Client: The target is a recombinase from Burkholderiales, possibly a single domain of it: MSALYREFILNGPSVWAAIGALVRDNAKALIENGTPLRVIVTTSERKRNSEQNAYYWAVVLKSISEQVWVAGKKFGPDVWHEHFARKFGVCEDVTLPNGDVIIRRKSTSDMGVKEFSEYTTQVEADAATEYGVCFPASRGLVQ

The starting design is a 66-residue minibinder: EEQYKIIIQIAPNAKKYSKKELRRNYRILTRILYRLMVRTGASEKEIKEFLSIFREAHEALLKKKQ

Co-folded model of the target and the binder:
């Protein structure tokens, strides 16, 4: 309890008593000390099929990493993943008791089948238009 | 199905929000919390008790702002 940080999984109604107790016990004192609480609401997981994941990494990001030069360098798929996840990733609104509102970027691993399909399409389109990437086979063709 | 979590921590960067902004953020937070409490099966009594705690914290925060 010296550094206040708690995570609560919203898996049933009983969790709210624990959250309420934490806030009741700490919020007013922390506000008086100028260190109010931050509350972050986020999602944890979504299911997606392995074929979507394999296509994204093995075809889309691989193609980009092999074809695109940035400032005389090529970058690996992990770097491109971070770039596109920041650019096109789904965000969650986070509302705080201290008045801070933070939009947390949702991880691509948290996307469902439809969301991930739409995200991957955006990445392909952007790579084709901004970097001239050509993707193998029918649906990834530029022009 | 989606599973939500809540993280509570000391705010790392205190932002200067106006009282108007604080009231707006409070309404957004309470709306989100209400929906999540209903989704997890909390009773109306539990919801009222929980939200009263956040109301007290919000009022204390407004009093701290000059």
């Amino acid at each position: 309890m010296s550094a206040l940080y708690r995570e609560f999984i919203l898996n049933g109604p009983s969790v709210w008593a624990a959250i309420g107790a934490l806030v009741r016990d700490n919020a007013k004192a922390l506000i008086e000390n100028g260190t109010p609480l931050r509350v972050i609401v986020t999602t944890s997981e979504r299911k997606r099929n392995s074929e979507q994941n394999a296509y994204y990494w093995a075809v889309v990001l691989k193609s980009i990493s092999e074809q695109v030069w940035v400032a005389g360098k090529k970058f690996g798929p992990d770097v491109w993943h971070e770039h596109f996840a920041r650019k096109f990733g789904v965000c969650e609104d986070v509302t705080l008791p201290n008045g801070d509102v933070i939009i947390r970027r949702k991880s691509t691993s948290d996307m469902g089948v439809k969301e991930f399909s739409e995200y991957t399409t955006q990445v392909e389109a952007d790579a084709a238009t901004e970097y001239g990437v050509c993707f193998p086979a029918s649906r990834g063709l530029v022009q | 199905e989606e599973q939500y979590k809540i993280i509570i921590q000391i705010a790392p960067n205190a932002k200067k929000y106006s009282k108007k902004e604080l009231r707006r953020n409070y309404r957004i937070l309470t709306r989100i919390l209400y929906r999540l409490m209903v989704r997890t099966g909390a009773s109306e009594k539990e919801i009222k008790e929980f939200l009263s705690i956040f109301r007290e914290a919000h009022e204390a925060l407004l009093k701290k702002k000059q």

How does it sit?

Consultant: Every structure and outcome here is a prediction, not a measurement. The binder's strand, Tyr4 to Ile10, lies between two target strands, making backbone hydrogen bonds to both. Its helices cover a greasy surface including target Leu10, Trp16, Val23 and Ile31. Each step changes the binder and is compared with the incumbent, the best design so far.

Client: Take Glu2→Pro + Gln9→Gly. Glu2 forms a salt bridge with target Arg46, while Gln9 touches target Tyr5 and hydrogen-bonds to Arg38. Is the binder worse afterward?

Consultant: Yes, it is predicted to bind far worse, so the starting design stays. It cannot be placed reliably on the target, leaving no contacts to interpret. Glycine's flexibility may loosen the strand, but this step cannot separate the changes.

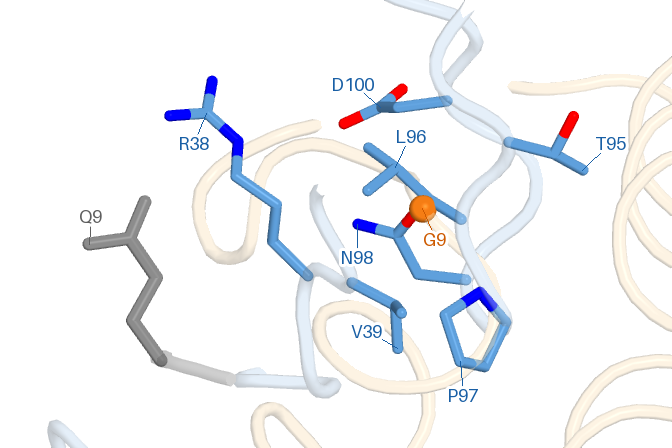
Gln9→Gly, overlaid on the earlier pose, with the old side chain gray, the new residue orange and target residues, including Arg38 and Val39, blue. The close-ups each come from a single predicted structure, whose polar contacts are dashed; a bond that most other predictions lack is treated as absent in the text.

Client: Ala11 makes a backbone hydrogen bond with target Pro36, and Ile53 rests against target Gly20, Val23 and Arg24. Should I worry that Ala11→Asp + Ile53→Val might wreck binding?

Consultant: No, predicted binding improves, and this becomes the incumbent. Asp11 keeps the bond and reaches target Arg38, while Val53 loses target Gly20. An acid beside arginine may help, despite target Asp100 nearby, but either change could be responsible.

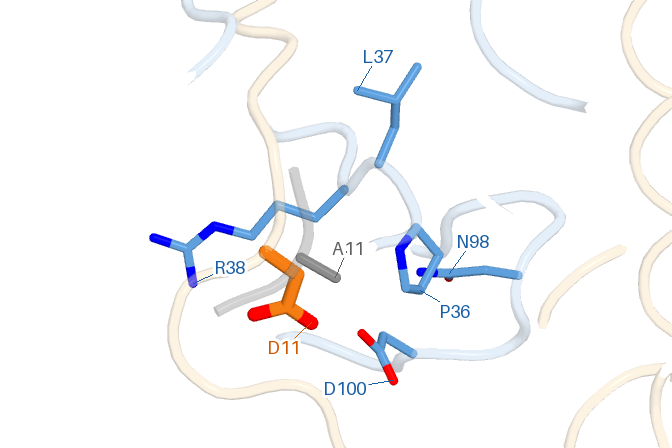
Ala11→Asp beside target Pro36, Arg38 and Asp100.

Client: Good or bad for binding: Lys15→Leu + Phe50→Tyr? Lys15 has no steady partner, and Phe50 lies against target Trp16, Ile19 and Gly20.

Consultant: Neither, as modelled, so the incumbent stays. Leu15 finds target Gly34 and Pro36, and Tyr50 meets target Trp16 and Ala17. The salt bridge from binder Glu56 to target Lys28 disappears, so gains and losses may cancel.

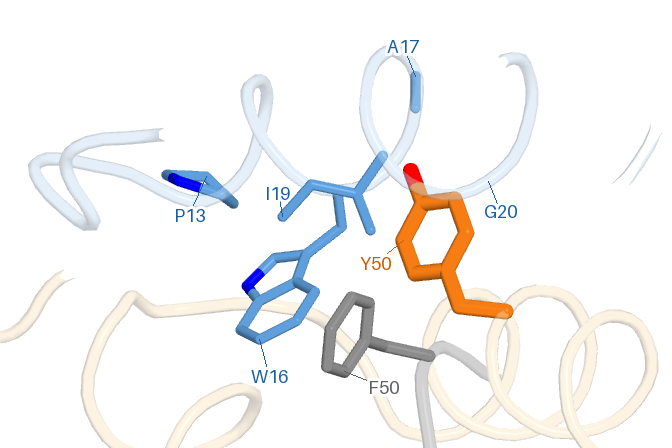
Phe50→Tyr with target Trp16, Ala17, Ile19 and Gly20.

Client: Does Leu33→Met + Met37→Ile make it bind better? Both old residues touch target Trp16.

Consultant: No, predicted binding stays about the same, and neither is kept. Ile37 holds that contact, while Met33 only grazes target Trp16 and Val39. The tryptophan's surroundings seem to accept different hydrophobic shapes.

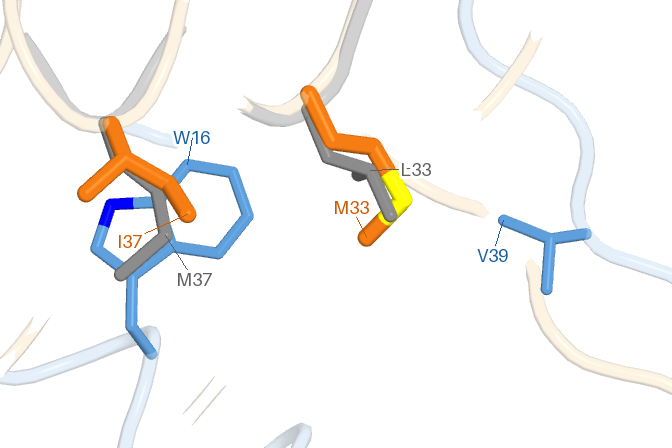
Leu33→Met + Met37→Ile near target Trp16 and Val39, with the old binder overlaid on the new pose.

Client: Ile8 nestles against target Phe8, Leu22 and Leu37, and Gln9 against target Tyr5 and Arg38. Is Ile8→Met + Gln9→Thr worse than the incumbent?

Consultant: No, it is expected to bind about equally, and the incumbent stands. Met8 adds target Val39. Thr9 hydrogen-bonds to target Leu4's backbone as binder Ile10 loses its bond there, which looks like an even trade.

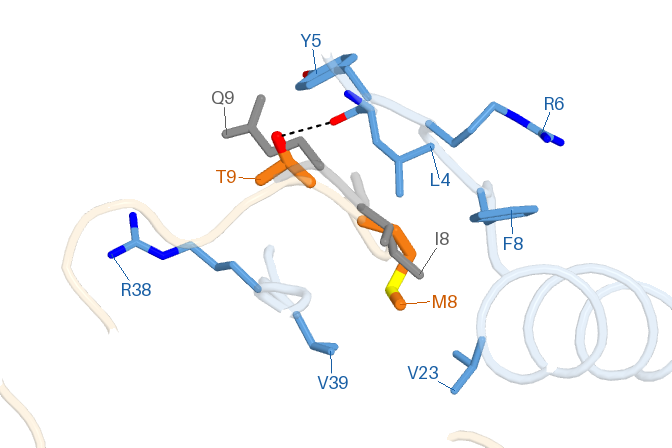
Ile8→Met + Gln9→Thr among target Leu4, Phe8, Arg38 and Val39.

Client: I'm worried about Glu2→Arg + Ile8→Met. Glu2 now just brushes target Glu45, and Ile8 occupies that same hydrophobic patch. Should I be?

Consultant: Yes, binding is predicted to worsen greatly, with no dependable bound arrangement, and the pair is dropped. Since Met8 is tolerated alongside Thr9, suspicion falls on Arg2. Repulsion from target Arg46 is conceivable, but no contacts confirm it.

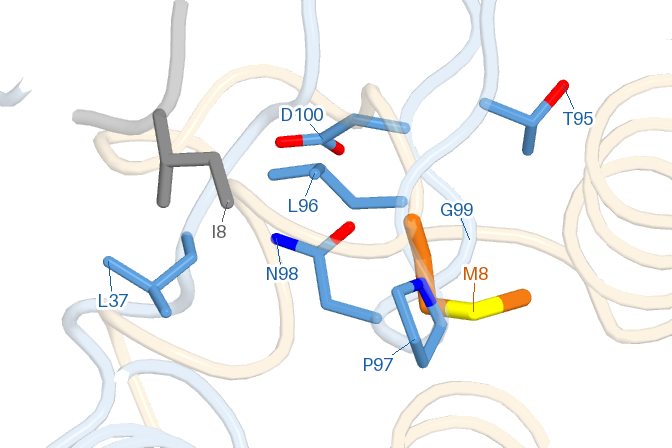
Ile8→Met, overlaid on the earlier pose, with target Leu37, Leu96 and Pro97.

Client: Glu2→Leu + Tyr4→Arg: good or bad? Glu2 skims target Glu45, and Tyr4 leans on target Leu10 and Thr43.

Consultant: Bad for predicted binding, so neither stays. Leu2 hardly reaches target Thr43. Arg4 keeps the backbone bond to target Leu10 and gains a salt bridge with target Glu92, but loses the ring's contacts. That packing may be worth more than the charge pair, though Leu2 could share the blame.

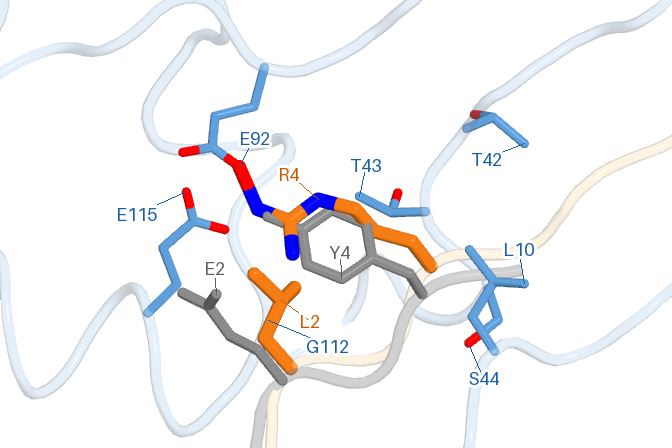
Glu2→Leu + Tyr4→Arg with target Leu10, Thr43 and Glu92.

Client: Glu1 has no lasting contact. Ile10 touches target Ala3, Leu4, Leu30 and Thr35, with a backbone bond to Leu4. Does Glu1→Ser + Ile10→Pro improve binding?

Consultant: Yes, computed binding goes up, making this the incumbent. Ser1 remains free. Pro10 still touches target Leu4 and Leu30 but, having no amide hydrogen, gives up the backbone bond. The contacts don't explain the gain. Proline may stiffen the strand's end, though its effect isn't isolated.

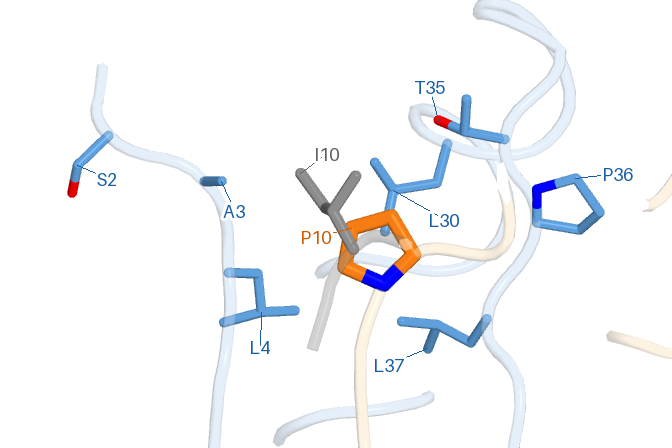
Ile10→Pro beside target Leu4, Leu30 and Thr35.

Client: Is the binder worse after Arg24→Gln + Thr40→Leu? Its Arg24 has no steady partner, while Thr40 touches target Leu10 and Gly12 and hydrogen-bonds to Trp16.

Consultant: No, the prediction is about level, so the incumbent holds. Leu40 lies against target Leu10 and Trp16, perhaps making up for the hydrogen bond with hydrophobic contact. Gln24 stays unengaged.

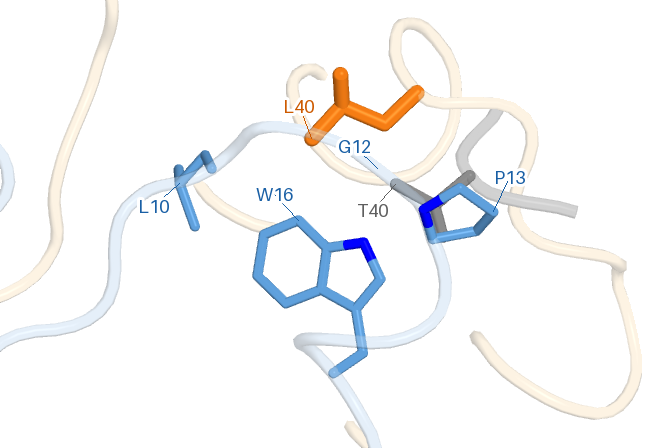
Thr40→Leu with target Leu10, Gly12 and Trp16.

Client: Gln9 rests on target Arg38, and Leu36 on target Leu10 and Trp16. Could Gln9→Trp + Leu36→Ile ruin things?

Consultant: No, it seems to leave predicted binding alone, and isn't carried forward. Trp9 keeps the backbone pairing and adds target Tyr5 and Ile40, while Ile36 retains leucine's partners. Binder Ile6 loses target Trp16, possibly offsetting the additions.

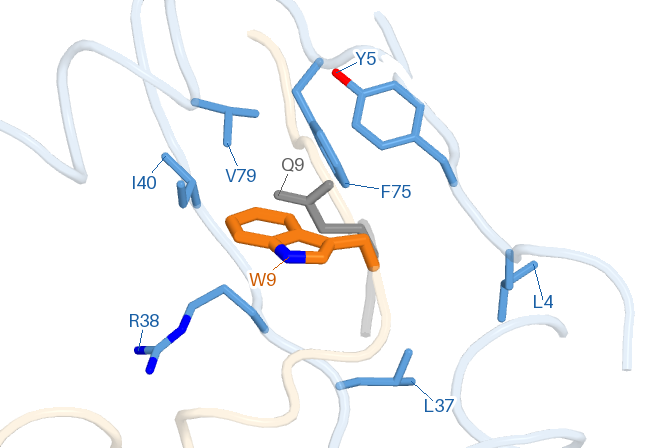
Gln9→Trp near target Tyr5, Arg38 and Ile40, with the old binder overlaid on the new pose.

Client: Phe50 covers target Trp16, Ile19 and Gly20, and Val53 covers target Val23 and Arg24. Is Phe50→Ile + Val53→Ile good or bad?

Consultant: Neither, by the predictions, so nothing is kept. Ile50 retains only target Trp16, but Ile53 picks up target Gly20 and binder Phe54 reaches target Ile19. The neighbours appear to cover what the ring vacates.

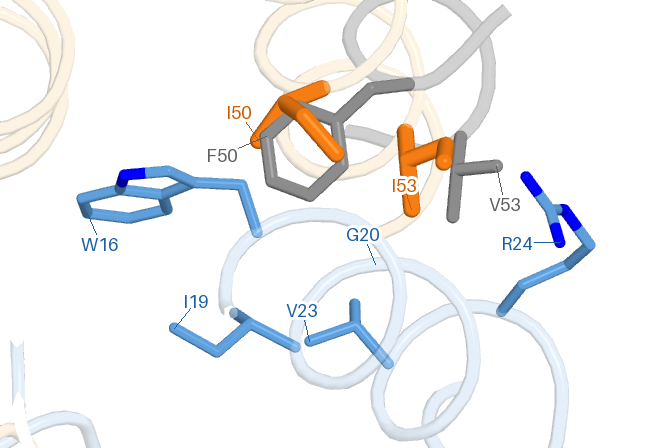
Phe50→Ile + Val53→Ile along target Trp16, Ile19, Gly20 and Val23.

Client: Does Glu2→Pro + Pro12→Val help? Glu2 currently contacts target Thr43, and Pro12 grazes target Gly34 and Thr35.

Consultant: No, modelled binding is about the same, and the incumbent remains. Pro2 only brushes target Thr43, and Val12 target Thr35. Tolerance of Pro2 here points to Gly9 as the first step's problem, although the surrounding sequence differs.

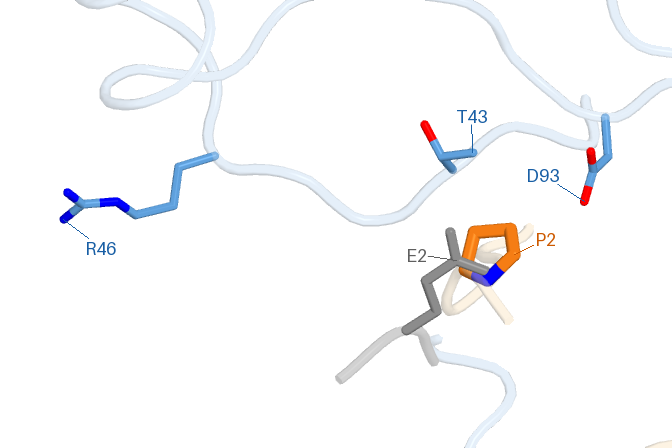
Glu2→Pro near target Thr43, Arg46 and Asp93.

Client: Ile6 sits against target Leu10 and Trp16, and Ile8 against target Leu22 and Leu37. Does Ile6→Ser + Ile8→Ala give a worse binder?

Consultant: Yes, far worse in the prediction, and it is discarded. Both keep their backbone bonds, and Ser6 adds a hydrogen bond to target Ile40's backbone. But Ser6 loses target Trp16, Ala8 loses its side-chain contacts, and binder Leu36 and Thr40 let go of target Leu10. Strand pairing apparently needs hydrophobic bulk behind it, at one or both positions.

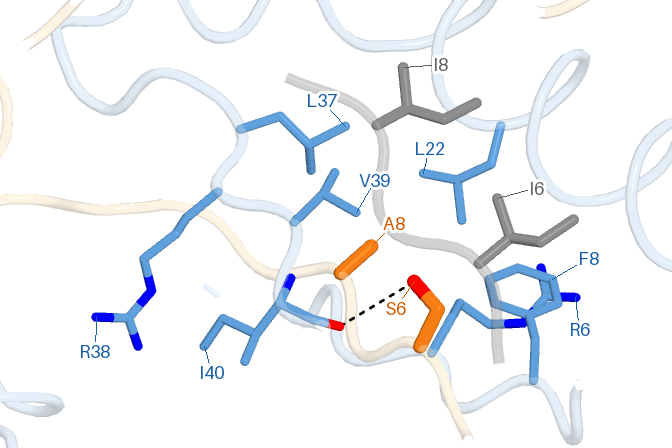
Ile6→Ser + Ile8→Ala among target Phe8, Leu22, Leu37 and Ile40.

Client: Should Ile28→Tyr + Phe54→Met worry me? Ile28 has no stable contact, and Phe54 meets target Val23 and Val39.

Consultant: No, expected binding hardly moves, and the incumbent stays. Tyr28 finds no partner. Met54 keeps target Val23 but not Val39, while binder Val53 gains target Gly20, which may compensate.

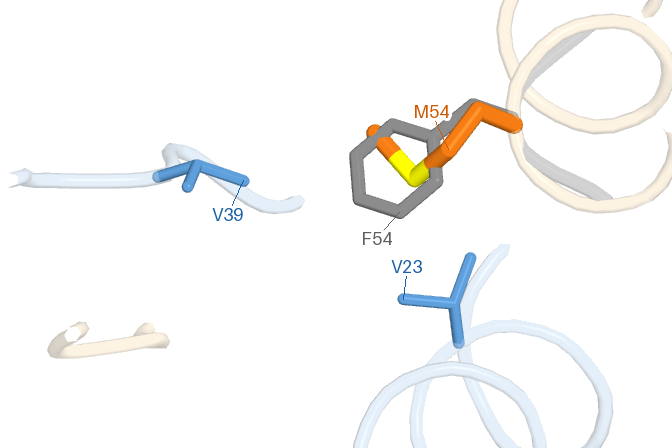
Phe54→Met beside target Val23 and Val39, with the old binder overlaid on the new pose.

Client: Good or bad: Phe50→His + Lys64→Phe? Phe50 still covers target Trp16, Ile19 and Gly20. Lys64 touches target Ile31 and holds target Glu32 by a salt bridge and a hydrogen bond.

Consultant: Neither, as computed, so both are set aside. His50 meets target Trp16 and Ala17. Phe64 lies across target Ile31 and Glu32, so surface contact may substitute for the polar links.

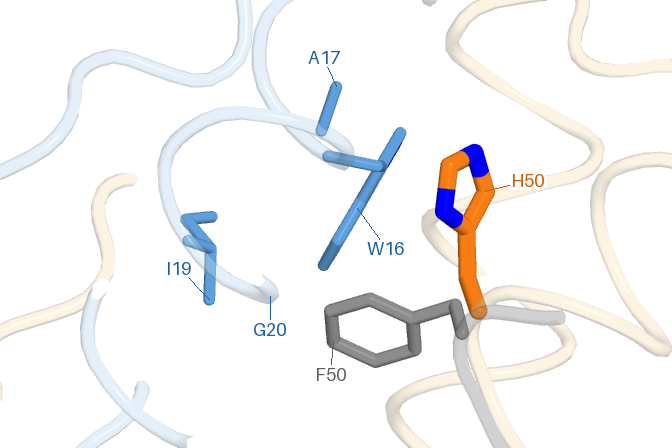
Phe50→His with target Trp16, Ala17, Ile19 and Gly20.

Client: Leu36 contacts target Leu10 and Trp16, while Ala60 scarcely reaches target Lys28 and Ile31. Does Leu36→Phe + Ala60→Glu bind better?

Consultant: No, predicted binding is about unchanged, and neither is adopted. Phe36 adds target Val41. Glu60 settles against target Lys28 and Ile31 but approaches target Glu32, where repulsion may cancel the extra contact.

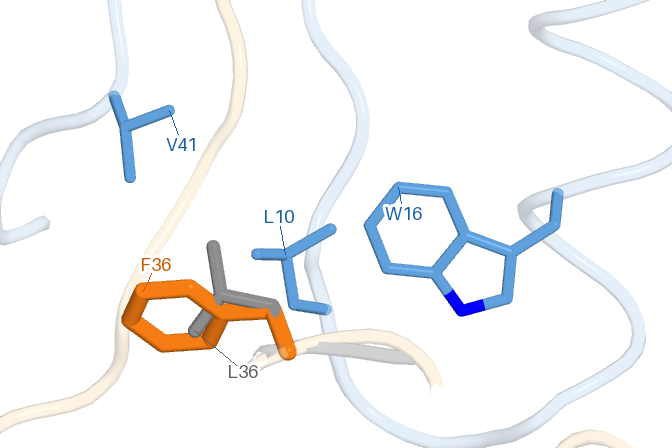
Leu36→Phe near target Leu10, Trp16 and Val41, with the old binder overlaid on the new pose.

Client: Which design comes out best?

Consultant: The one carrying Glu1→Ser + Ile10→Pro + Ala11→Asp + Ile53→Val. It is predicted to bind far better than the start, with a confidently modelled interface.

Its sequence is: SEQYKIIIQPDPNAKKYSKKELRRNYRILTRILYRLMVRTGASEKEIKEFLSVFREAHEALLKKKQ

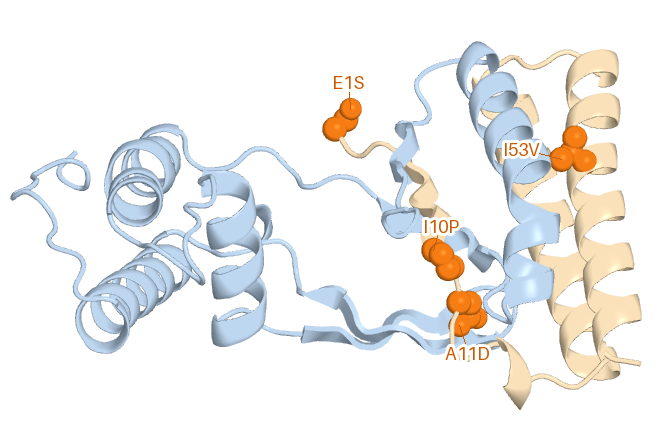
The whole final complex, with the target pale blue, the binder pale orange and side chains that differ from the start as orange spheres.

Client: So what does this target want from a binder?

Consultant: The predictions favor a strand paired with the target along both edges, with bulky hydrophobic side chains at binder positions 6 and 8 and probably a ring at 4. They favor Pro10 and Asp11 at the strand's end, though these arrive with Ser1 and Val53 respectively and cannot take sole credit.

On the binder's helices, they favor mostly hydrophobic cover: positions 33, 36, 37 and 50 around target Trp16, and 53 and 54 over target Val23. Exact shape seems negotiable there, and extra contacts alone bring no predicted gain.

They argue against shrinking binder positions 6 and 8 together and, less certainly because the changes come in pairs, against glycine at 9 and arginine at 2 or 4.